Target, a carboxypeptidase regulatory-like domain-containing protein from Planctomycetaceae: MQKKSKRFSLLFCLLITACAQGPTDTPPLARVKGKVTLDGQPLTSGSVQFTPDKNRGTTGRMALGNINEDGTFELMTIRAGDGAQVGYHLVAIESYESTAFDPNQPVNQAPKSLIPKRYTDPKTSELTAEVKSGEDNFFTFDLKSKP

Starting minibinder, 63 residues: DFYAYFAIKMRGLGYLEEDIPTIYGYFELFFAEAQRRAGRPLTEDERYDVLEEFVDELRRMAQ

The two are predicted to dock like this:
């Protein structure tokens, strides 16, 4: 049984309350780089996601970056290298086995996670970051394969 | 820009680089349906929200 209202209500709740800022509307982005390890070894693929923590007053779009073979990453929000919203973020990290996409059978190809699933959801990852204005922000996320 | 962000998201899910343009075509259909349901053009911010919905569908279908 599908709960279709749950899937499509995302658009309903995302009205932007962008009324407190000045008329220039320049987002306060700051550069963000970092490194991810799993059990002390560089995580060699995947992505890092910074989601503004609305409960701590940070709003705006998520920032995203791929994890390089040496474990490093750099975030973008709007354009490559522009970083993330200044403020507090919930962090999620994803890393999956490489999977070919087959347009004739797209729904039957399941990528396998290379890290515990708790890290893939900003609400369960327990990873956070504070992005500061006017600084080169560098974050290290040391993941564990066990709880 | 949006396509660069989309590509980062797909790589993070494990998709091969050569498949990303094809997956993007499926996203464009998904987005067109979201606009049809809304009865209006969606904004750039709303496009990113629809992308998250699309990614959630990819994850669920992978189960």
């Amino acid at each position: 049984m599908q709960k279709k209202s749950k899937r499509f209500s995302l658009l309903f709740c995302l009205l932007i309350t962008a009324c407190a800022q000045g008329p220039t509307d320049t987002p306060p982005l700051a550069r963000v780089k970092g490194k991810v390890t799993l059990d002390g070894q560089p995580l060699t693929s995947g992505s890092v996601q910074f989601t503004p923590d609305k409960n701590r007053g940070t709003t705006g779009r998520m920032a995203l970056g791929n994890i390089n073979e040496d474990g490093t990453f750099e975030l973008m929000t709007i354009r490559a290298g522009d970083g993330a919203q200044v403020g507090y973020h919930l962090v999620a990290i994803e890393s999956y086995e490489s999977t070919a996409f087959d347009p004739n059978q797209p729904v039957n190809q399941a990528p396998k996670s290379l890290i515990p699933k708790r890290y893939t959801d900003p609400k369960t990852s327990e990873l956070t970051a504070e992005v500061k204005s006017g600084e080169d922000n560098f974050f290290t996320f040391d993941l564990k394969s066990k709880p | 820009d949006f396509y660069a962000y989309f590509a980062i998201k797909m790589r993070g899910l494990g998709y091969l680089e050569e498949d990303i343009p094809t997956i993007y075509g499926y996203f464009e259909l998904f987005f067109a349906e979201a606009q049809r349901r809304a009865g209006r053009p969606l904004t750039e911010d709303e496009r990113y929200d629809v992308l998250e919905e699309f990614v959630d569908e990819l994850r669920r279908m992978a189960q």

The site combines strand residues of the target (Gln49, Leu64, Asn66, Met76, Glu94) with loops, including a long one from Tyr96 to Pro111. Binder helix 1 lies across the strands, helix 2 meets target Phe101, and helix 3 reaches from target Arg61 to Pro111. All structures and outcomes here are computed, not measured.

Design 1 changes binder Met61 to Leu and is predicted to leave stability about the same. Leucine keeps the contact with target Val107 and adds Pro106, to no evident benefit. The starting sequence remains the current lead.

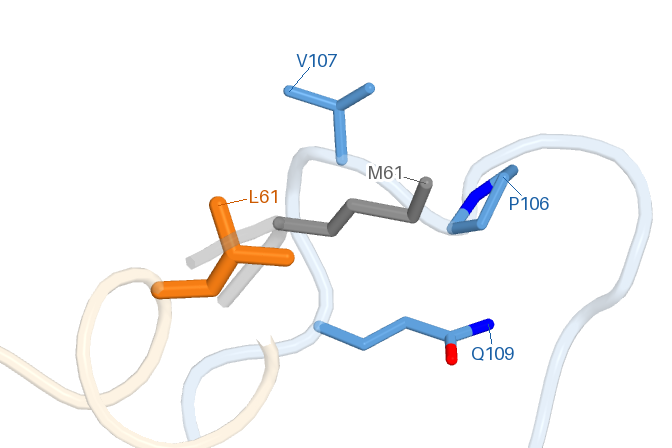
Met61 to Leu, with the old side chain gray, the new one orange, and target Pro106, Val107 and Gln109 blue. Throughout, dashed lines are the polar contacts of just the one model drawn; the discussion ignores those that don't recur across predictions.

Design 2 combines Ile8 to Arg, Leu13 to Phe, Asp19 to Pro and Tyr48 to Ile, and is predicted to destabilize the complex greatly. In the current lead, Ile8 covers the target strands around Leu64, Leu13 grazes target Tyr96, Asp19 hydrogen-bonds to the backbone of target Phe101, and Tyr48 rests against target Arg61. The edited binder cannot be placed reliably, and no single edit can be blamed.

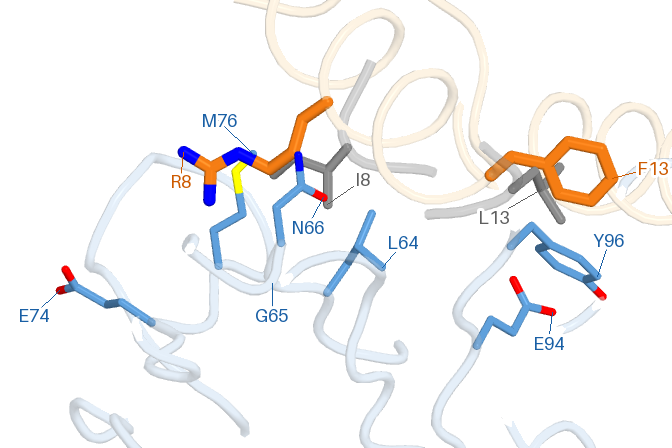
Ile8 to Arg and Leu13 to Phe, with target Leu64, Asn66, Met76, Glu94 and Tyr96.

Design 3 makes Asp1 to Met, Gly14 to Tyr, Glu53 to Ser and Arg60 to Trp, for a large predicted destabilization. Beforehand, Asp1 and Gly14 form backbone hydrogen bonds with target Ile78 and Thr99 respectively, while the other two make no lasting contact. The binder loop may need glycine's flexibility, but there is no trustworthy model of the new complex to check this against.

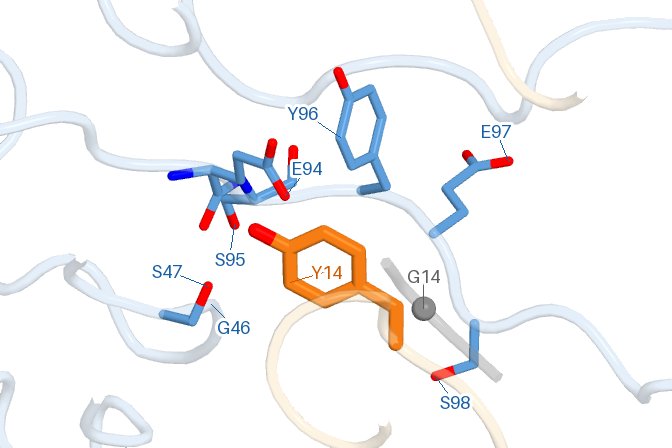
Gly14 to Tyr, with target Gly46, Ser47 and Glu94 through Ser98.

Design 4 pairs Met61 to Arg with Ala62 to Ile and is predicted to stabilize the complex. The arginine only skims target Val107 and its neighbours, where methionine sat more closely. Isoleucine keeps alanine's contact with target Pro111 and also reaches Tyr96. The extra nonpolar surface may help, though the two effects are not separated. Both edits enter the current lead.

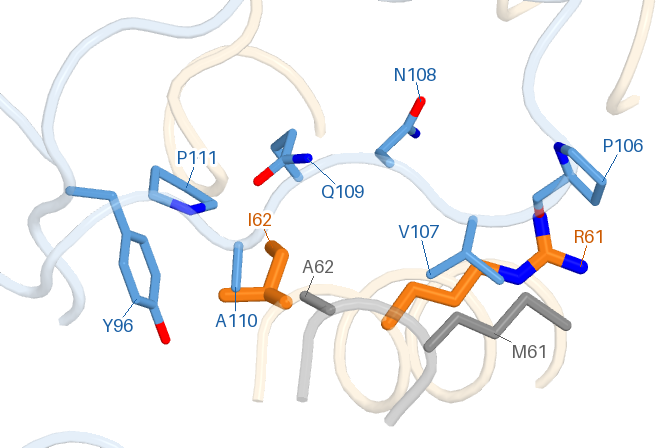
Met61 to Arg and Ala62 to Ile, with target Tyr96 and Pro106 through Pro111.

In design 5, Lys9 to Arg is predicted to stabilize the complex. Lysine hydrogen-bonds to target Gln49 and touches Leu64. Arginine stays against Leu64, adds target Met62 and trades the hydrogen bond for a salt bridge with target Glu94. Its long reach and broad guanidinium group suit a carboxylate, which probably outweighs the contacts lost between binder Glu52 and target Met62 and between binder Ile62 and target Tyr96. Arg9 is carried forward.

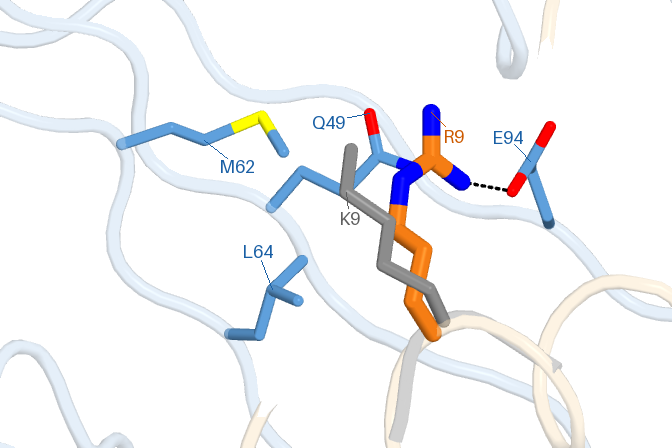
Lys9 to Arg, with target Gln49, Met62, Leu64 and Glu94.

Design 6, Ile23 to Leu, has no clear effect on predicted stability and is not kept. Either isomer gives target Phe101 a nonpolar neighbour. Elsewhere, binder Ile62 loses touch with target Pro111.

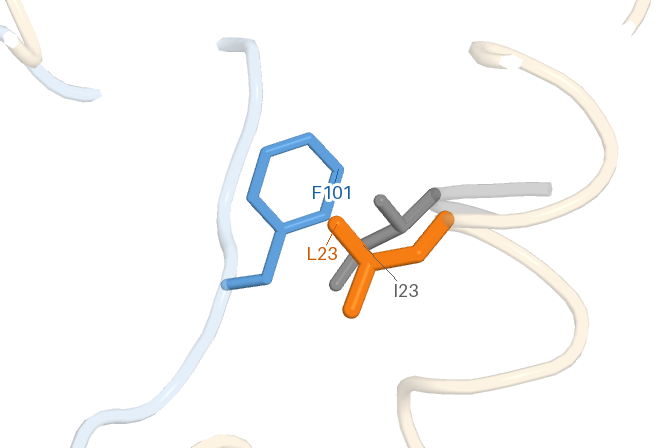
Ile23 to Leu, beside target Phe101.

Design 7 returns Ile62 to Ala, and the complex is predicted to be about as stable as before. In the current lead, isoleucine spans target Gln109, Ala110 and Pro111, whereas alanine meets only Ala110. Bulk here therefore seems dispensable, at least with Arg9 present. The current lead keeps Ile62.

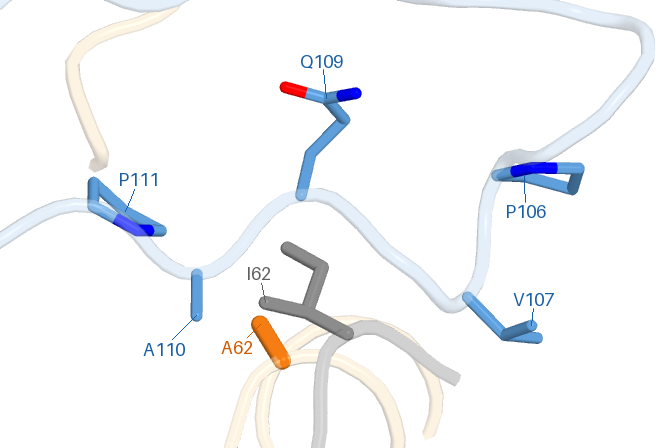
Ile62 to Ala, with target Gln109, Ala110 and Pro111.

Design 8 changes Tyr26 to Leu and is predicted neither to stabilize nor to destabilize the complex. Leucine still meets target Phe101 but misses Pro103, and binder Leu16 loses a backbone hydrogen bond with target Thr99. These losses appear tolerable, but the edit is not adopted.

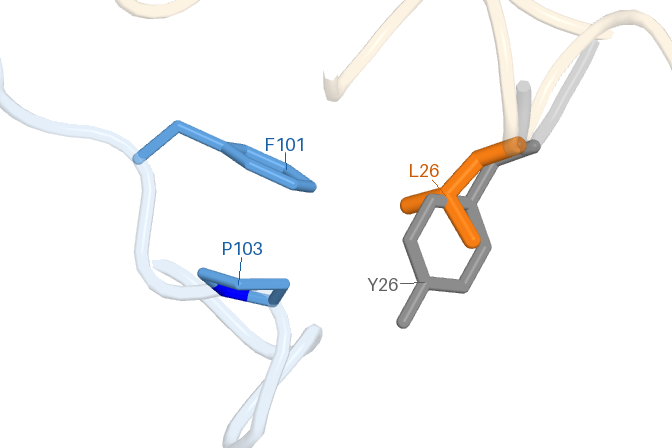
Tyr26 to Leu, with target Phe101 and Pro103.

With Ala4 to Arg, design 9 leaves predicted stability essentially unchanged. Alanine hardly reaches target Met76, while arginine lies against both Met76 and Ala80. The cost of placing a charge by nonpolar groups may offset the added contact. Ala4 stays.

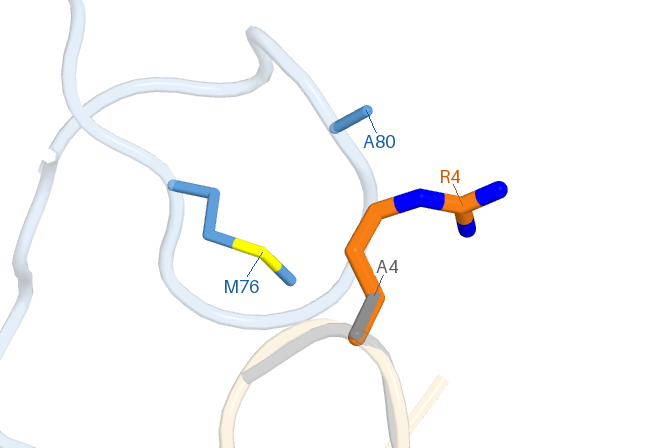
Ala4 to Arg, with target Met76 and Ala80.

Design 10 joins Ile8 to Gln with Asp45 to Tyr and is predicted to destabilize the complex. Glutamine retains most of isoleucine's contacts, but loses target Gly65 and puts a polar amide near target Leu64 and Met76. Tyrosine leans on target Arg61 without aspartate's salt bridge. Either change could be responsible, and both are dropped.

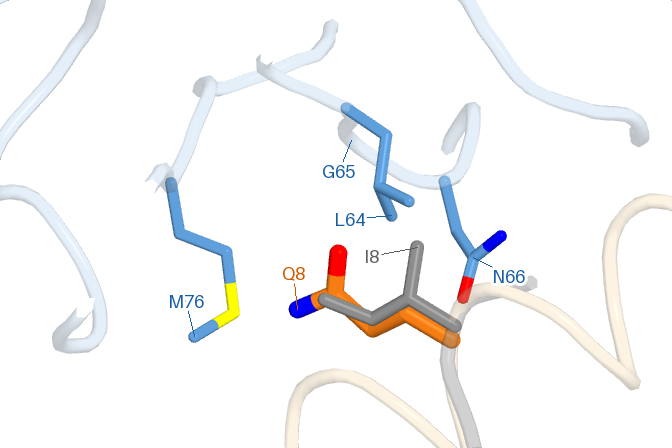
Ile8 to Gln, with target Leu64, Gly65, Asn66 and Met76.

Design 11, Ile23 to Val, is predicted to be neutral and is set aside. The smaller valine still reaches target Phe101, suggesting that several aliphatic shapes serve equally well.

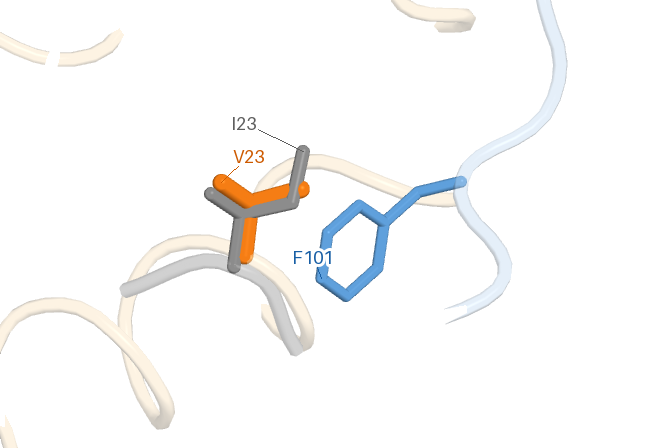
Ile23 to Val, beside target Phe101.

In design 12, Asp1 to Pro makes no appreciable difference to predicted stability. In these models both residues only brush target Met76 and Ile78, so the terminal side chain probably contributes little. Asp1 is retained.

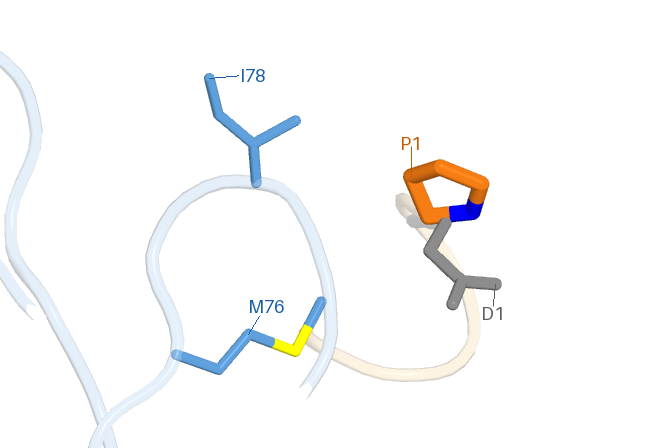
Asp1 to Pro, with target Met76 and Ile78.

Design 13 combines Ile23 to Leu with Ile62 to Ala, and predicted stability holds level. Leucine maintains the contact with target Phe101. Alanine gives up isoleucine's contacts along target Gln109 to Pro111 and forms a backbone hydrogen bond with Ala110. The edits are neutral together, as they are singly, and the current lead stands.

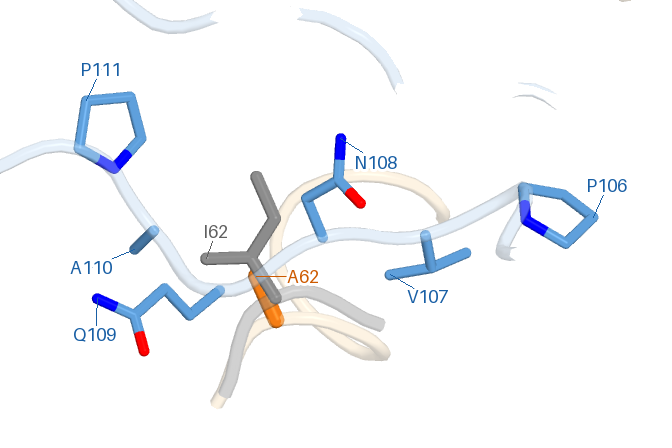
Ile62 to Ala, with target Pro106 through Pro111.

For design 14, Ile8 to Asn and Ile62 to Met are together predicted to destabilize the complex. Asparagine keeps target Leu64 and Asn66 but loses Gly65 and Met76. Methionine touches target Pro111 and forms a backbone hydrogen bond with Ala110. Since binder position 62 has tolerated change, the loss of nonpolar cover at position 8 is the likelier cause. Neither edit is kept.

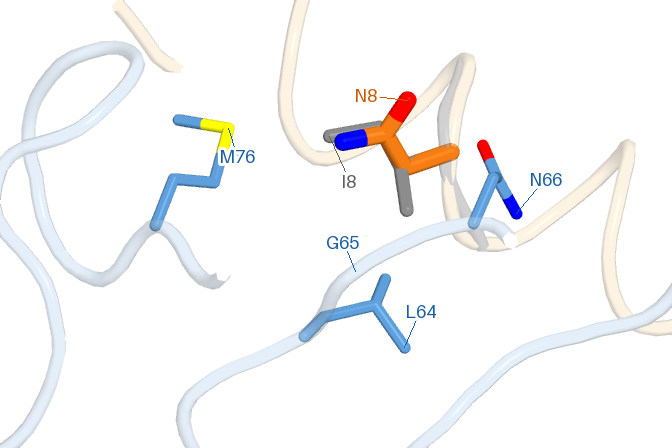
Ile8 to Asn, with target Leu64, Gly65, Asn66 and Met76.

Design 15 carries only Ile8 to Ser, which is predicted to destabilize the complex. Serine preserves the backbone hydrogen bond to target Asn66 and adds one from its side chain, but of the surface that isoleucine covers, it rests only against Leu64. Together with the glutamine and asparagine designs, this suggests that nonpolar bulk matters more here than extra hydrogen bonding. Ile8 stays.

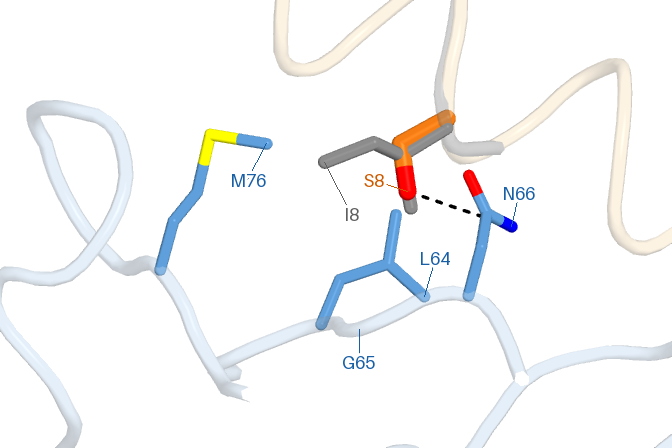
Ile8 to Ser, with target Leu64, Gly65, Asn66 and Met76.

Design 16 changes binder Arg61 to Asn with little change in predicted stability. Glancing contacts with target Pro103, Pro106 and Val107 give way to similarly faint ones with Asn108 and Ala110. Neither side chain seems to grip the loop, and the edit is left out.

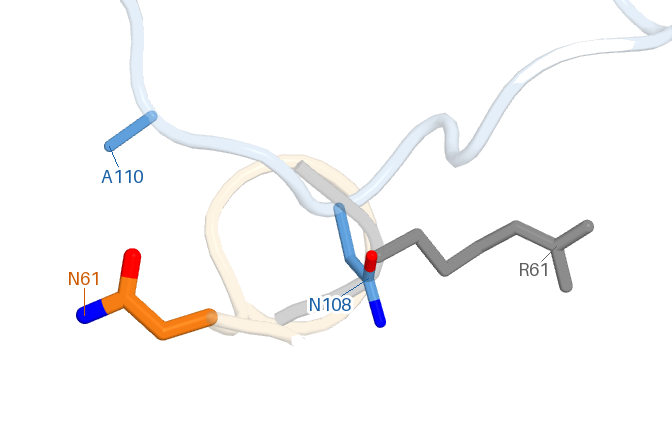
Binder Arg61 to Asn, with the old binder overlaid on the new pose near target Asn108 and Ala110.

Design 17, Leu13 to Pro plus Asp45 to Asn, is predicted to destabilize the complex. Asparagine reduces the salt bridge with target Arg61 to a hydrogen bond. Proline, like leucine, only grazes the target, but it lacks a backbone NH and may distort the end of helix 1. That would fit the loss of hydrogen bonds from binder Ile8 and Arg11 to target Asn66, and from binder Leu16 to target Thr99. The two effects cannot be separated, and neither edit goes forward.

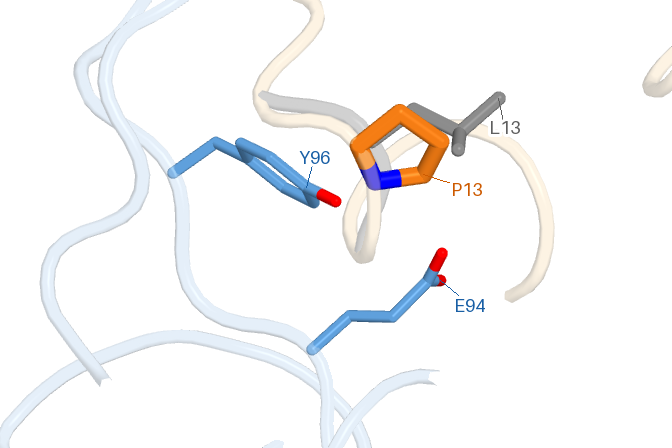
Leu13 to Pro, with target Glu94 and Tyr96.

In design 18, Tyr5 to Met is predicted to destabilize the complex severely. Methionine still touches target Leu64 and Met76 but cannot make tyrosine's hydrogen bond to the backbone of target Met62. Binder Arg9 also loses contact with Met62, and new contacts from binder Leu13 to target Tyr96 and binder Glu52 to Met62 do not compensate. The position probably needs a rigid ring that both covers the nonpolar patch and holds a hydroxyl in place. Tyr5 stays.

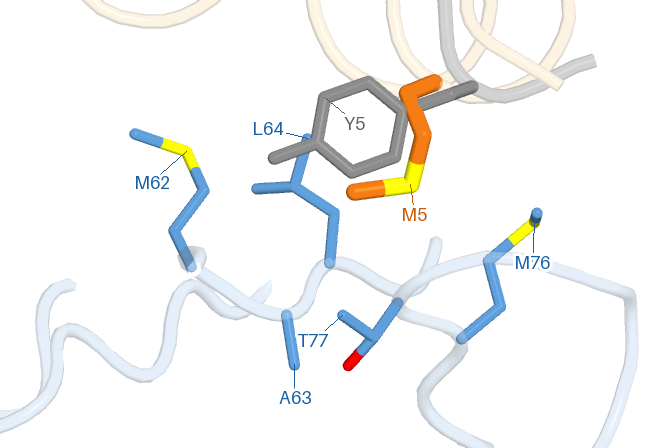
Tyr5 to Met, with target Met62, Leu64 and Met76.

Design 19 brings together Ala4 to Leu, Ile23 to Leu, Asp56 to Ala and Ile62 to Ala, and is predicted to stabilize the complex. Leu4 settles against target Met76 and Ala80, where alanine made only slight contact with Met76. Leu23 keeps target Phe101, and Ala62 exchanges isoleucine's wider coverage for contact and a backbone hydrogen bond with target Ala110. Position 56 has no stable target contact before or after, though alanine favors helices more than aspartate does. Since the edits at 23 and 62 are neutral in design 13, the gain plausibly involves Leu4, Ala56 or both. All four are kept.

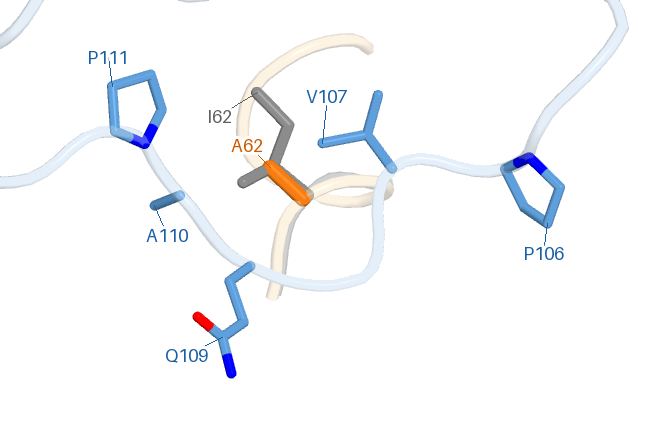
Ile62 to Ala, with target Pro106, Val107, Gln109, Ala110 and Pro111.

Design 19 is the best overall, with a confidently modelled interface and a complex predicted to be far more stable than the starting one. Its net edits are Ala4 to Leu, Lys9 to Arg, Ile23 to Leu, Asp56 to Ala and Met61 to Arg.

Final sequence: DFYLYFAIRMRGLGYLEEDIPTLYGYFELFFAEAQRRAGRPLTEDERYDVLEEFVAELRRRAQ

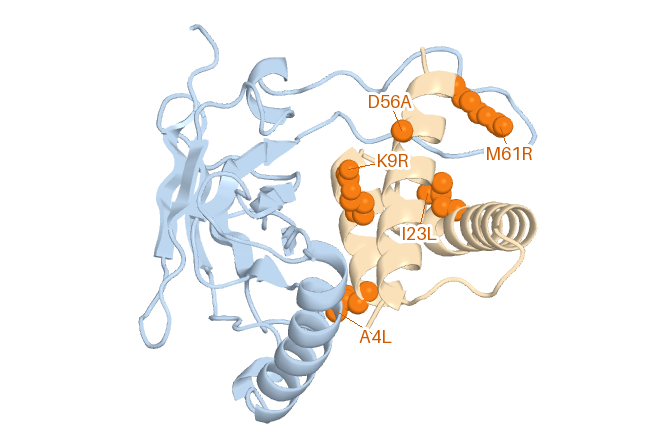
The whole final complex, with the target pale blue, the binder pale orange and side chains that differ from the start as orange spheres.

The predictions favor a binder anchored by helix 1 on the target's Leu64 and Met76 patch. The clearest preferences are tyrosine at binder position 5, hydrogen-bonded to the backbone of target Met62, a bulky nonpolar residue such as isoleucine at 8, and arginine at 9 to pair with target Glu94. Leucine at 4, alanine at 56 and an aspartate at 45 facing target Arg61 may also help, though that evidence comes only from combined edits.

Around target Phe101, nonpolar contact appears sufficient: binder position 23 accepts isoleucine, leucine or valine, and 26 accepts tyrosine or leucine. Binder positions 1, 61 and 62 tolerate the single edits tried. The predictions argue against polar residues at 8 and against losing the tyrosine at 5. Less certainly, they disfavor proline at 13, a large residue in place of Gly14, and removal of the negative charge at 45.